# Nanobody binding to an Enterobacterales toxin

The target was a toxin from Enterobacterales.

Target sequence: MYKLSELADEDIYNIASYTIRHFGVTQAKLYHENLAKVFELLAKNPELGAECNWICSDIRRFQYKKHGIYYITLSNDILISRVLHQSIDIDVQDFPEHE

Starting nanobody, numbered sequentially along the chain: EVQLVESGGGVVQPGGSLRLSCAASGFTFSRSNMYWYRQAAGIERELIASIFASGNTDYVDSVKGRFTISRDNSENTMYLQMNSLRAEDTGLYYCAKRRPGWVGFIPSSNPDGFVWGQGTLVTVSS

Modelled complex:
């Protein structure tokens, strides 16, 4: 299974807000249903994301549409740390602690 | 044992004000995103205001400029200041926390994804 950090939850909220404003509620619902499926896929196959050791130890990145999904492998699941637009400067972003 | 308890609802006239409180326990409140939802008769629960652990806030257009969400992390309490109340603001007001394994914000599509309080009733009528 997967867990969301509070920062990832805020990231996803902001994506939903943008999608509702520009494309409507139906498209936001579809995007989030698909995003949940991607998170489940990463939980089952943690190696699918590329290693991003320059950000934090053990963090991986998987591209989904215009967003990077950043996650850490835990012993029985993954922690989704951030969901950031591909244009965002990663070096100035906060990443939550695991453990 | 996450627990959310709303209070502060009541009957007010149009144009009036109310302040709602949500007392929280059983989790690290200061590090949690928190939300207010409301439910009018015959309508699904709708998100109206959000406050994030980051300090950021957000509102739906129908309440923007009239409602203010805030939190006091030392008291583990979230607030909703409601000004310029209208008849359409009548309903049950719920504070909410999202469960960490869920991505949707629409309660009818994500019924197990939230922890709710019992609600506090706001009635706006002359």
């Amino acid at each position: 299974m997967y867990k969301l950090s509070e920062l990832a939850d805020e990231d996803i909220y902001n994506i939903a807000s943008y999608t509702i404003r520009h494309f409507g509620v139906t498209q936001a619902k579809l995007y989030h249903e698909n995003l949940a499926k991607v998170f489940e896929l990463l939980a089952k196959n943690p190696e699918l994301g590329a290693e991003c050791n320059w950000i934090c130890s053990d963090i991986r990145r998987f591209q989904y549409k215009k967003h990077g999904i950043y996650y850490i492998t835990l012993s029985n699941d993954i922690l989704i740390s951030r969901v950031l637009h591909q244009s965002i400067d990663i070096d100035v972003q906060d990443f939550p602690e695991h453990e | 044992e996450v627990q959310l308890v709303e209070s502060g609802g009541g009957v007010v006239q149009p144009g009036g004000s109310l302040r709602l409180s949500c007392a929280a326990s059983g989790f690290t409140f200061s590090r949690s995103n928190m939300y207010w939802y409301r439910q009018a008769a015959g309508i699904e629960r709708e998100l109206i205001a959000s406050i994030f652990a980051s300090g950021n806030t957000d509102y739906v257009d129908s309440v923007k400029g009239r409602f203010t969400i805030s939190r006091d992390n030392s008291e583990n309490t979230m607030y909703l200041q409601m000004n310029s109340l209208r008849a359409e603001d009548t309903g049950l007001y719920y504070c909410a926390k999202r469960r960490p394994g869920w991505v949707g914000f629409i309660p009818s599509s994500n019924p197990d994804g939230f922890v709710w309080g019992q609600g506090t009733l706001v009635t706006v009528s002359s």

All structures and binding effects were computed from modelled interfaces rather than measured.

## The acidic patch and the neighbouring helix face

Trial 1 made Lys97→Asn in the binder's CDR3, removing a salt bridge to target Glu6. Predicted recognition of the target was better, and the variant became the template, the design on which further mutations were made. Asn97 had no stable contact, but binder Arg31 now paired with target Glu6, and binder Ala53 and Val103 gained packing, while binder Asn33 let go of that glutamate. The benefit was probably indirect.

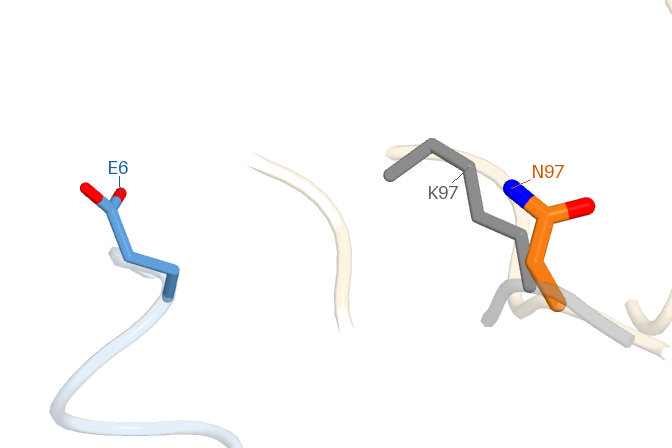
Lys97→Asn beside target Glu6, with the old side chain gray, the new one orange and the target's residues blue. In every panel, a dashed line is a polar contact in that particular model; the text follows the consensus of the predictions, so the two can differ.

Trial 2 combined Arg31→Gly in CDR1 with Phe52→Met and Asp58→Tyr in CDR2. The arginine had paired with target Glu6 and Glu99, the phenylalanine had rested on target Glu10 and Tyr13, and the aspartate had hydrogen-bonded to that tyrosine. The set was predicted to reduce affinity greatly. No reliable complex emerged, perhaps because several anchors changed at once.

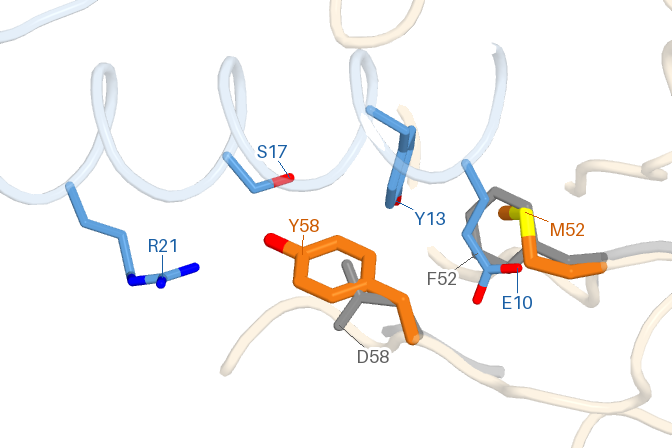
Asp58→Tyr and Phe52→Met with target Glu10, Tyr13, Ser17 and Arg21.

Trial 3 made Pro107→Trp in CDR3, where the proline lay against target Ile20. Binding was expected to fall sharply. The binder shifted, the tryptophan found no lasting partner, and binder Tyr35 and Leu47 lost their packing against target Tyr13. This version of the loop apparently could not seat the large ring.

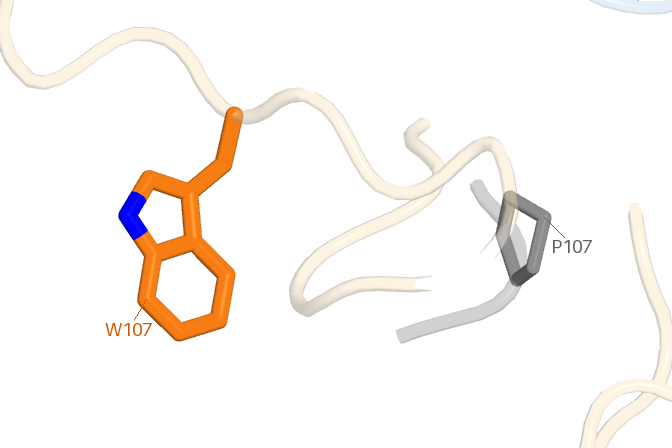
Pro107→Trp, with the old binder laid onto the new pose.

Trial 4 made Asn97→Lys, Gly104→Arg and Ile106→Val in CDR3. The asparagine had no regular partner, the glycine grazed target His32, and the isoleucine packed against target Tyr13. The modelled interaction was greatly weakened, and the binder could not be placed reliably. The first mutation undid trial 1, and arginine may have crowded a spot suited to glycine, but their shares were not separated.

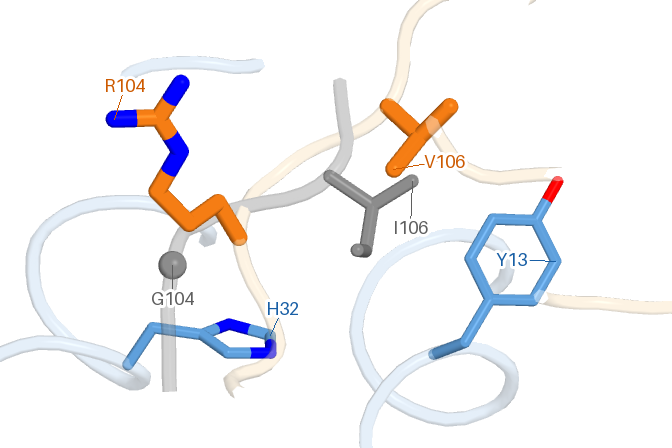
Gly104→Arg and Ile106→Val with target Tyr13 and His32.

Trial 5 combined Ile106→Pro, Pro107→Trp and Asp112→Glu in CDR3. The first two positions had touched target Tyr13 and Ile20 respectively, and the third had no stable contact. This binder was predicted to engage the target more tightly than the template, and replaced it. Pro106 kept the contact with target Tyr13, while binder Trp107 spread across target Tyr13, Ala16, Ser17 and Ile20. Since tryptophan alone had been harmful, its fit seemed to depend on the accompanying mutations, plausibly on the proline shaping the loop.

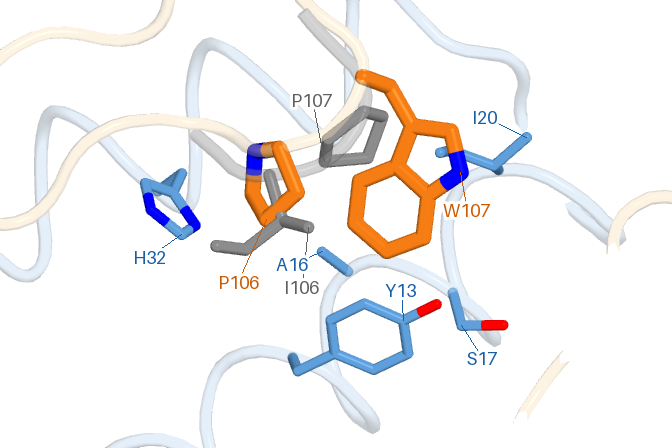
Pro107→Trp and Ile106→Pro with target Tyr13, Ala16, Ser17, Ile20 and His32.

## CDR2 and target Glu10 and Tyr13

Trial 6 made Ser50→Arg and Phe52→Lys in CDR2, and Gly101→Met in CDR3. The serine had hydrogen-bonded to target Tyr13, the phenylalanine covered target Glu10 and Tyr13, and the glycine skimmed target Tyr2, Lys3 and Leu4. The prediction was a large loss of affinity, with no dependable binding geometry. Long, charged side chains may have been poor packing partners for the target's tyrosine ring.

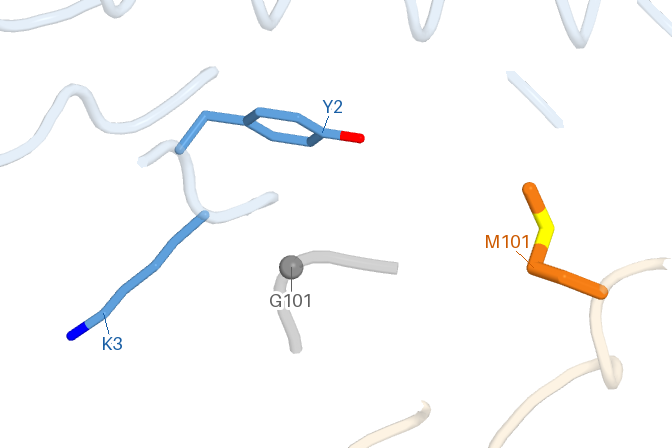
Gly101→Met near target Tyr2 and Lys3, with the variant laid onto the template's pose.

Trial 7 tested Ser50→Thr alone, at the residue that both packed against and hydrogen-bonded to target Tyr13. Predicted recognition was intact, and the template stayed as it was. Threonine kept both contacts, suggesting that its hydroxyl did the same job and its extra methyl added little.

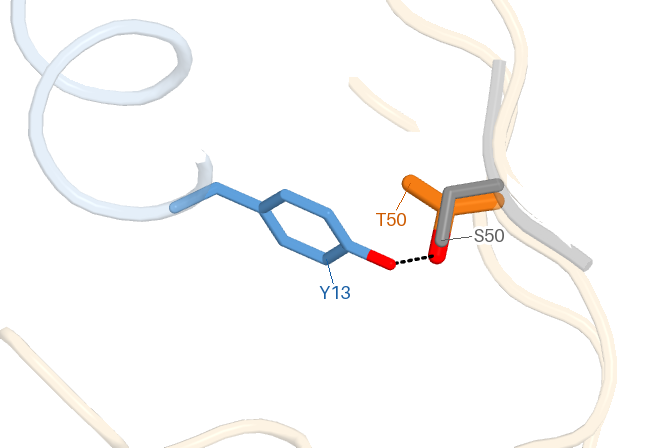
Ser50→Thr beside target Tyr13.

Trial 8 combined Arg31→Lys, Asn56→Arg and Trp107→Pro, one in each CDR. The old residues had supplied a salt bridge to target Glu6, a hydrogen bond to target Glu10 and broad helix packing, respectively. The change was computed to reduce affinity. Binder Arg56 formed a salt bridge with target Glu10, but binder Ser54 lost its bond there. The lysine only brushed target Glu6, and the proline reached only target Ile20. These losses probably outweighed the new charge pair.

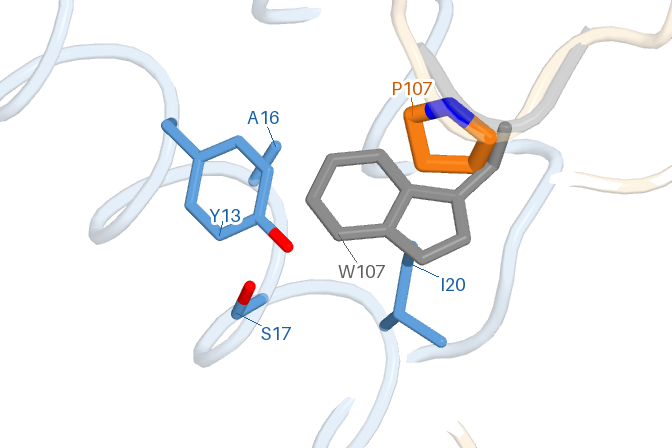
Trp107→Pro with target Tyr13, Ala16, Ser17 and Ile20.

Trial 9 made Phe52→Ile, Ala53→Ser and Ser54→Lys in CDR2. The phenylalanine had lain against target Glu10 and Tyr13 and the alanine against target Glu6, while the serine bonded to target Glu10. Binding was expected to fall steeply. There was no trustworthy complex to interpret. Every variant replacing binder Phe52 fared this way, hinting that its ring mattered, although it was never changed alone.

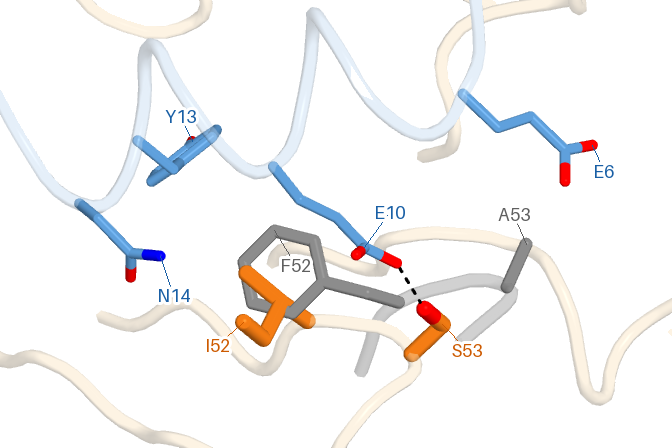
Phe52→Ile and Ala53→Ser with target Glu6, Glu10, Tyr13 and Asn14.

## CDR3 and the target's N-terminal strand

Trial 10 combined Phe29→Val in CDR1 with Arg99→Lys and Trp102→Tyr in CDR3. Of the old residues, only the tryptophan had even a light contact, with target Leu4. The modelled interaction was strengthened, and the variant became the template. Tyr102 merely brushed target Tyr2 and Leu4, and the other two still had no stable partner. Binder Asn33 regained its bonds to target Glu6 as binder Arg31 lost its salt bridge. The mutated residues' own contacts did not explain the gain.

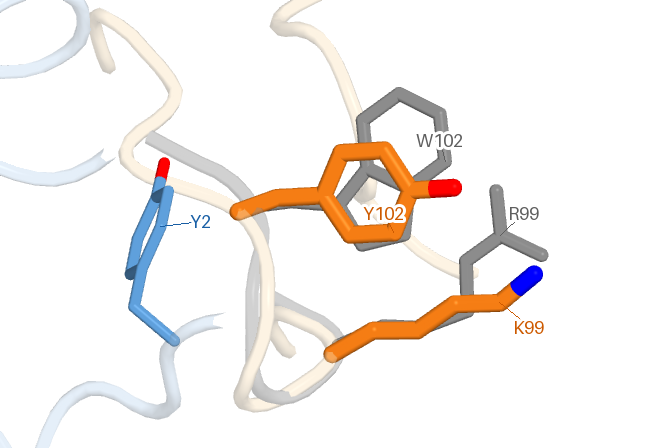
Trp102→Tyr and Arg99→Lys with target Tyr2.

Trial 11 made Tyr102→Trp, Val103→Leu and Pro106→Leu. The tyrosine had skimmed the target's strand, the valine sat among target Tyr2, Leu4, His32, Ala36 and Phe39, and the proline rested on target Tyr13. This binder was predicted to engage far less tightly than the template. Its pose moved, putting Leu103 against target Ile12 and His32, and binder Leu106 against target Tyr13, Ala16 and Ile20. Added bulk and the loss of proline's rigidity may have reshaped the loop.

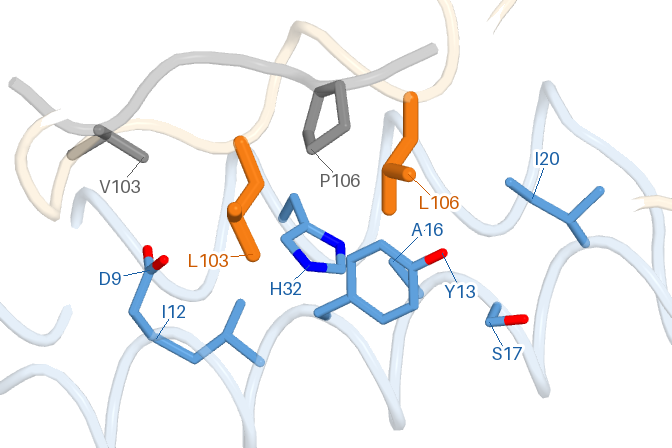
Val103→Leu and Pro106→Leu near target Ile12, Tyr13, Ala16, Ile20 and His32, with the old binder laid onto the new pose.

## The polar network at target Asp9

Trial 12 made Asn33→Phe in CDR1, replacing a residue that hydrogen-bonded to target Glu6 and Asp9. A large loss of affinity was predicted. The ring packed against target Asp9, Glu10 and Tyr13, and binder Tyr35 lost its hold on the target. A bulky side chain unable to donate hydrogen bonds was probably a poor match for these carboxylates.

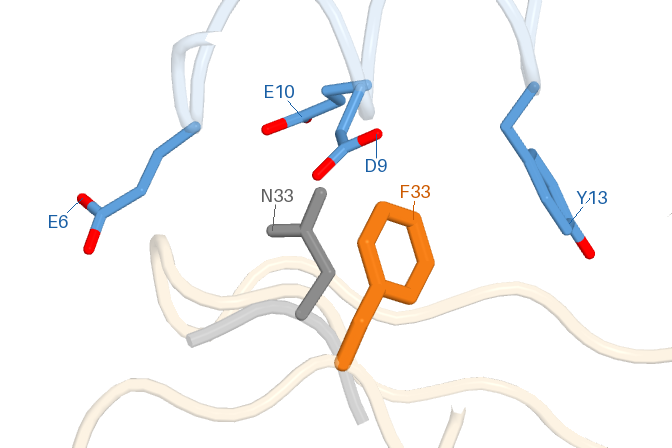
Asn33→Phe with target Glu6, Asp9, Glu10 and Tyr13.

Trial 13 combined Arg98→His, Gly101→Gln and Trp107→Leu in CDR3. The arginine had formed salt bridges with target Glu6 and Asp9, the glycine grazed the target's strand, and the tryptophan covered the helix from target Tyr13 to Ile20. Predicted recognition was poorer. Histidine offered just a hydrogen bond to target Asp9, glutamine remained peripheral, and leucine reached only target Ile20. Weaker charge pairing and reduced packing could both have contributed.

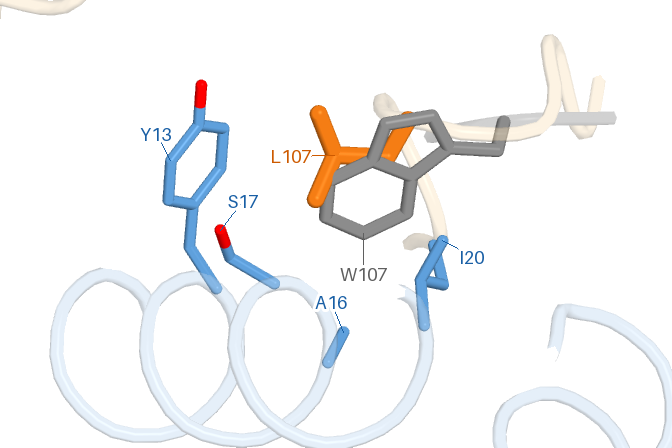
Trp107→Leu with target Tyr13, Ala16, Ser17 and Ile20.

Trial 14 made Ser32→Thr and Tyr35→Phe in CDR1, and Asp58→Arg in CDR2. The serine had brushed target Glu6. The other two had packed against target Tyr13 and hydrogen-bonded to target Asp9 and Tyr13 respectively. The set was computed to be affinity-neutral and was not carried forward. Both hydrogen bonds disappeared, but the packing remained, joined by binder framework residue Leu47, and the arginine bonded to target Asn14. The lost bonds were apparently dispensable or compensated.

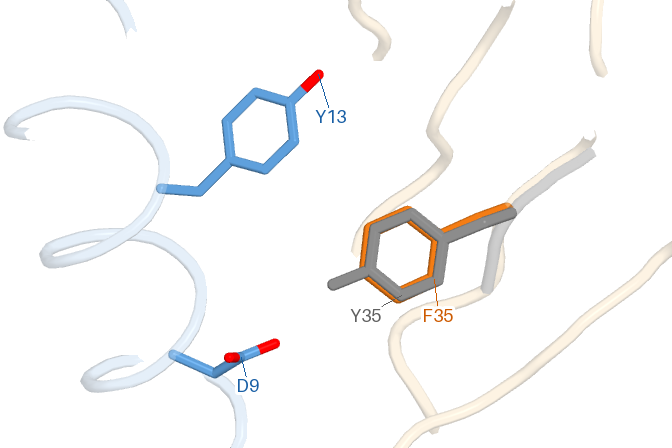
Tyr35→Phe with target Asp9 and Tyr13.

## The hydrophobic pocket by target Phe39

Trial 15 isolated Val103→Leu, at the residue nestled among target Tyr2, Leu4, His32, Ala36 and Phe39. Binding was expected to hold, and the template kept valine. Leucine gave up target Tyr2 but reached target Ile12 and Leu35. The pocket seemed to accept either side chain, so the loss in trial 11 probably arose from the other mutations or the combination.

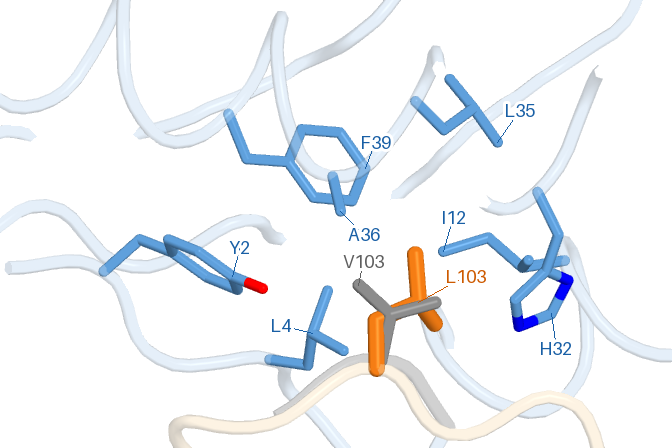
Val103→Leu among target Tyr2, Leu4, Ile12, His32, Leu35, Ala36 and Phe39.

## CDR1 and target Glu6 and Asp9

Trial 16 combined Asn33→Ser, Ser50→Gly and Ser54→Ile. The asparagine had hydrogen-bonded to target Glu6 and Asp9, and the serines to target Tyr13 and Glu10 respectively. The modelled interaction was weakened. Ser33 held only target Asp9, the glycine made no lasting contact, and the isoleucine lay against target Leu7 and Glu10. Binder Arg98 also lost its salt bridge to target Glu6. New contacts apparently did not make up for the thinner polar network.

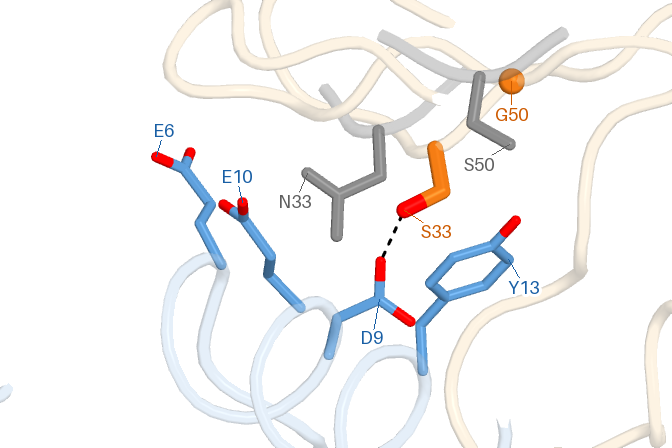
Asn33→Ser and Ser50→Gly with target Glu6, Asp9, Glu10 and Tyr13.

Trial 17 made Asn33→Leu, Arg98→Thr and Trp107→Gly. The first two residues had gripped target Glu6 and Asp9, and the third had lain along the helix. This binder was predicted to engage less tightly than the template. Leucine packed against target Asp9 and Tyr13, threonine and glycine found no stable partners, and binder Pro100 lost its backbone bond to target Leu4. The decline probably reflected both polar and packing losses.

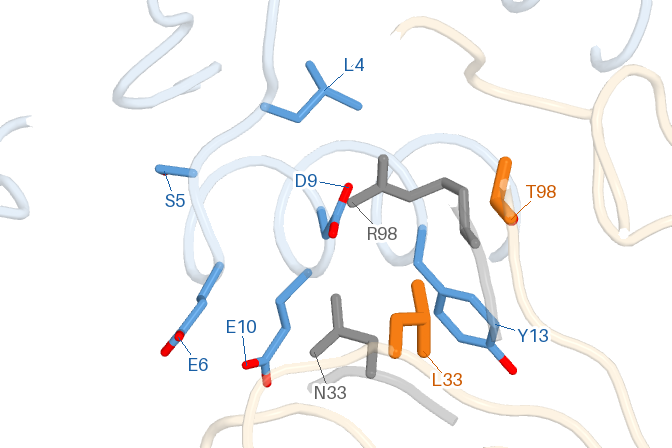
Asn33→Leu and Arg98→Thr with target Leu4, Ser5, Glu6, Asp9, Glu10 and Tyr13.

Trial 18 combined Asn33→Ser, Asn97→Lys and Trp107→Asp. Position 33 had bonded to target Glu6 and Asp9, position 97 had no regular partner, and position 107 covered the helix face. The prediction was a large loss of affinity. Serine kept bonds to both acids and aspartate paired with target Lys29, but the tryptophan's packing was gone and binder Arg98 lost its salt bridge to target Glu6. A charge pair may have been a poor substitute for that packing, and reversing trial 1 may have added to the cost.

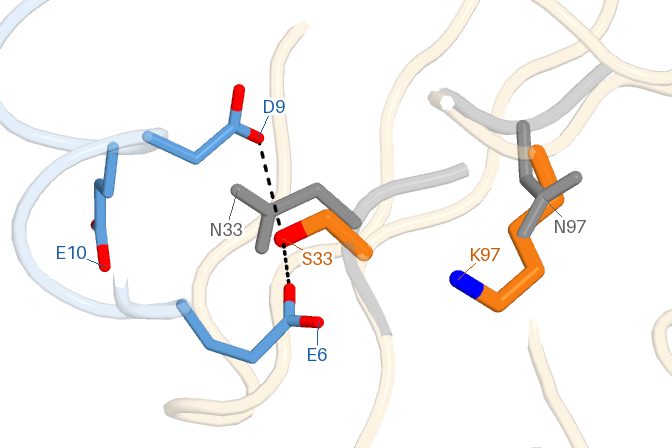
Asn33→Ser and Asn97→Lys with target Glu6, Asp9 and Glu10.

## The helix carrying target Lys29 and His32

Trial 19 made Ser32→Ala and Tyr35→Leu in CDR1, and Phe105→Ile in CDR3. The serine had grazed target Glu6, the tyrosine engaged target Asp9 and Tyr13, and the phenylalanine lay across target Val25, Ala28, Lys29 and His32. Predicted recognition was much poorer. Leucine scarcely reached target Tyr13, and isoleucine traded target Val25 for Ala16. Since phenylalanine had been tolerated at binder position 35, losing the ring there was a plausible cause, though not an isolated one.

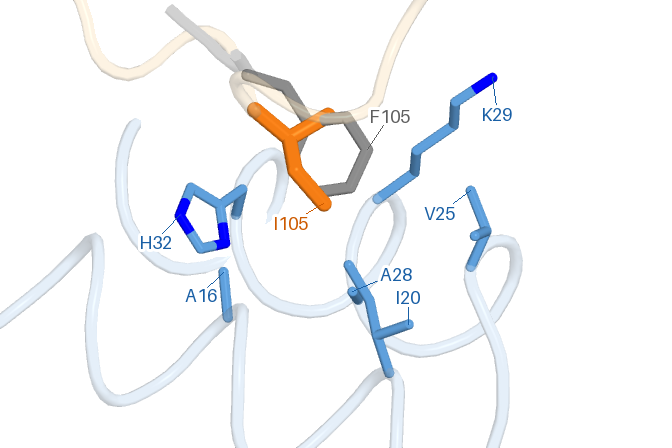
Phe105→Ile with target Ala16, Ile20, Val25, Ala28, Lys29 and His32.

## The whole interface

The best design was the template from trial 10, predicted to bind far better than the starting nanobody. It carried Phe29→Val, Lys97→Asn, Arg99→Lys, Trp102→Tyr, Ile106→Pro, Pro107→Trp and Asp112→Glu.

Final sequence: EVQLVESGGGVVQPGGSLRLSCAASGFTVSRSNMYWYRQAAGIERELIASIFASGNTDYVDSVKGRFTISRDNSENTMYLQMNSLRAEDTGLYYCANRKPGYVGFPWSSNPEGFVWGQGTLVTVSS

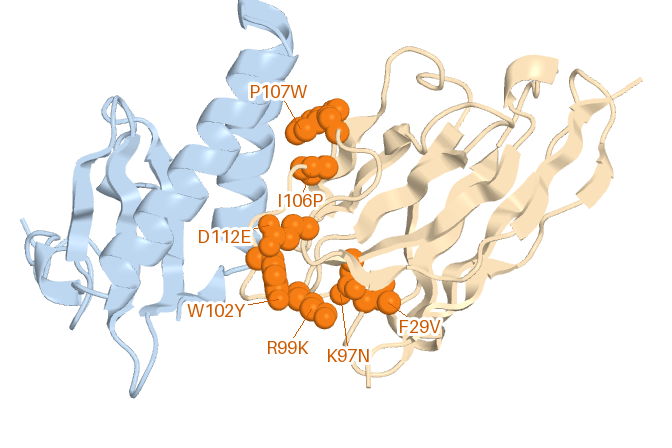
The final complex, with the target pale blue, the binder pale orange and side chains that differ from the start as orange spheres.

Against target Glu6, Asp9 and Glu10, the predictions favored compact hydrogen-bond donors at binder positions 33, 54 and 56, together with Arg98. Positive charge was not automatically useful, as asparagine outperformed lysine at binder position 97. Around target Tyr13, they favored a binder with aromatic rings at 35 and 52 and a small hydroxyl-bearing residue at 50.

In the binder's CDR3, they favored valine or leucine at 103 for the hydrophobic pocket, Gly104 and Phe105 beside target His32, and Pro106 with Trp107 along the helix from target Tyr13 to Ile20. Binder Pro100 tied the loop's backbone to the target's strand. Many of these preferences were inferred from mutations made in groups.

The predictions argued against a bulky hydrophobe at binder position 33, long charged residues at 50 and 52, tryptophan at 107 without its supporting loop mutations, and shrinking that tryptophan once it was seated.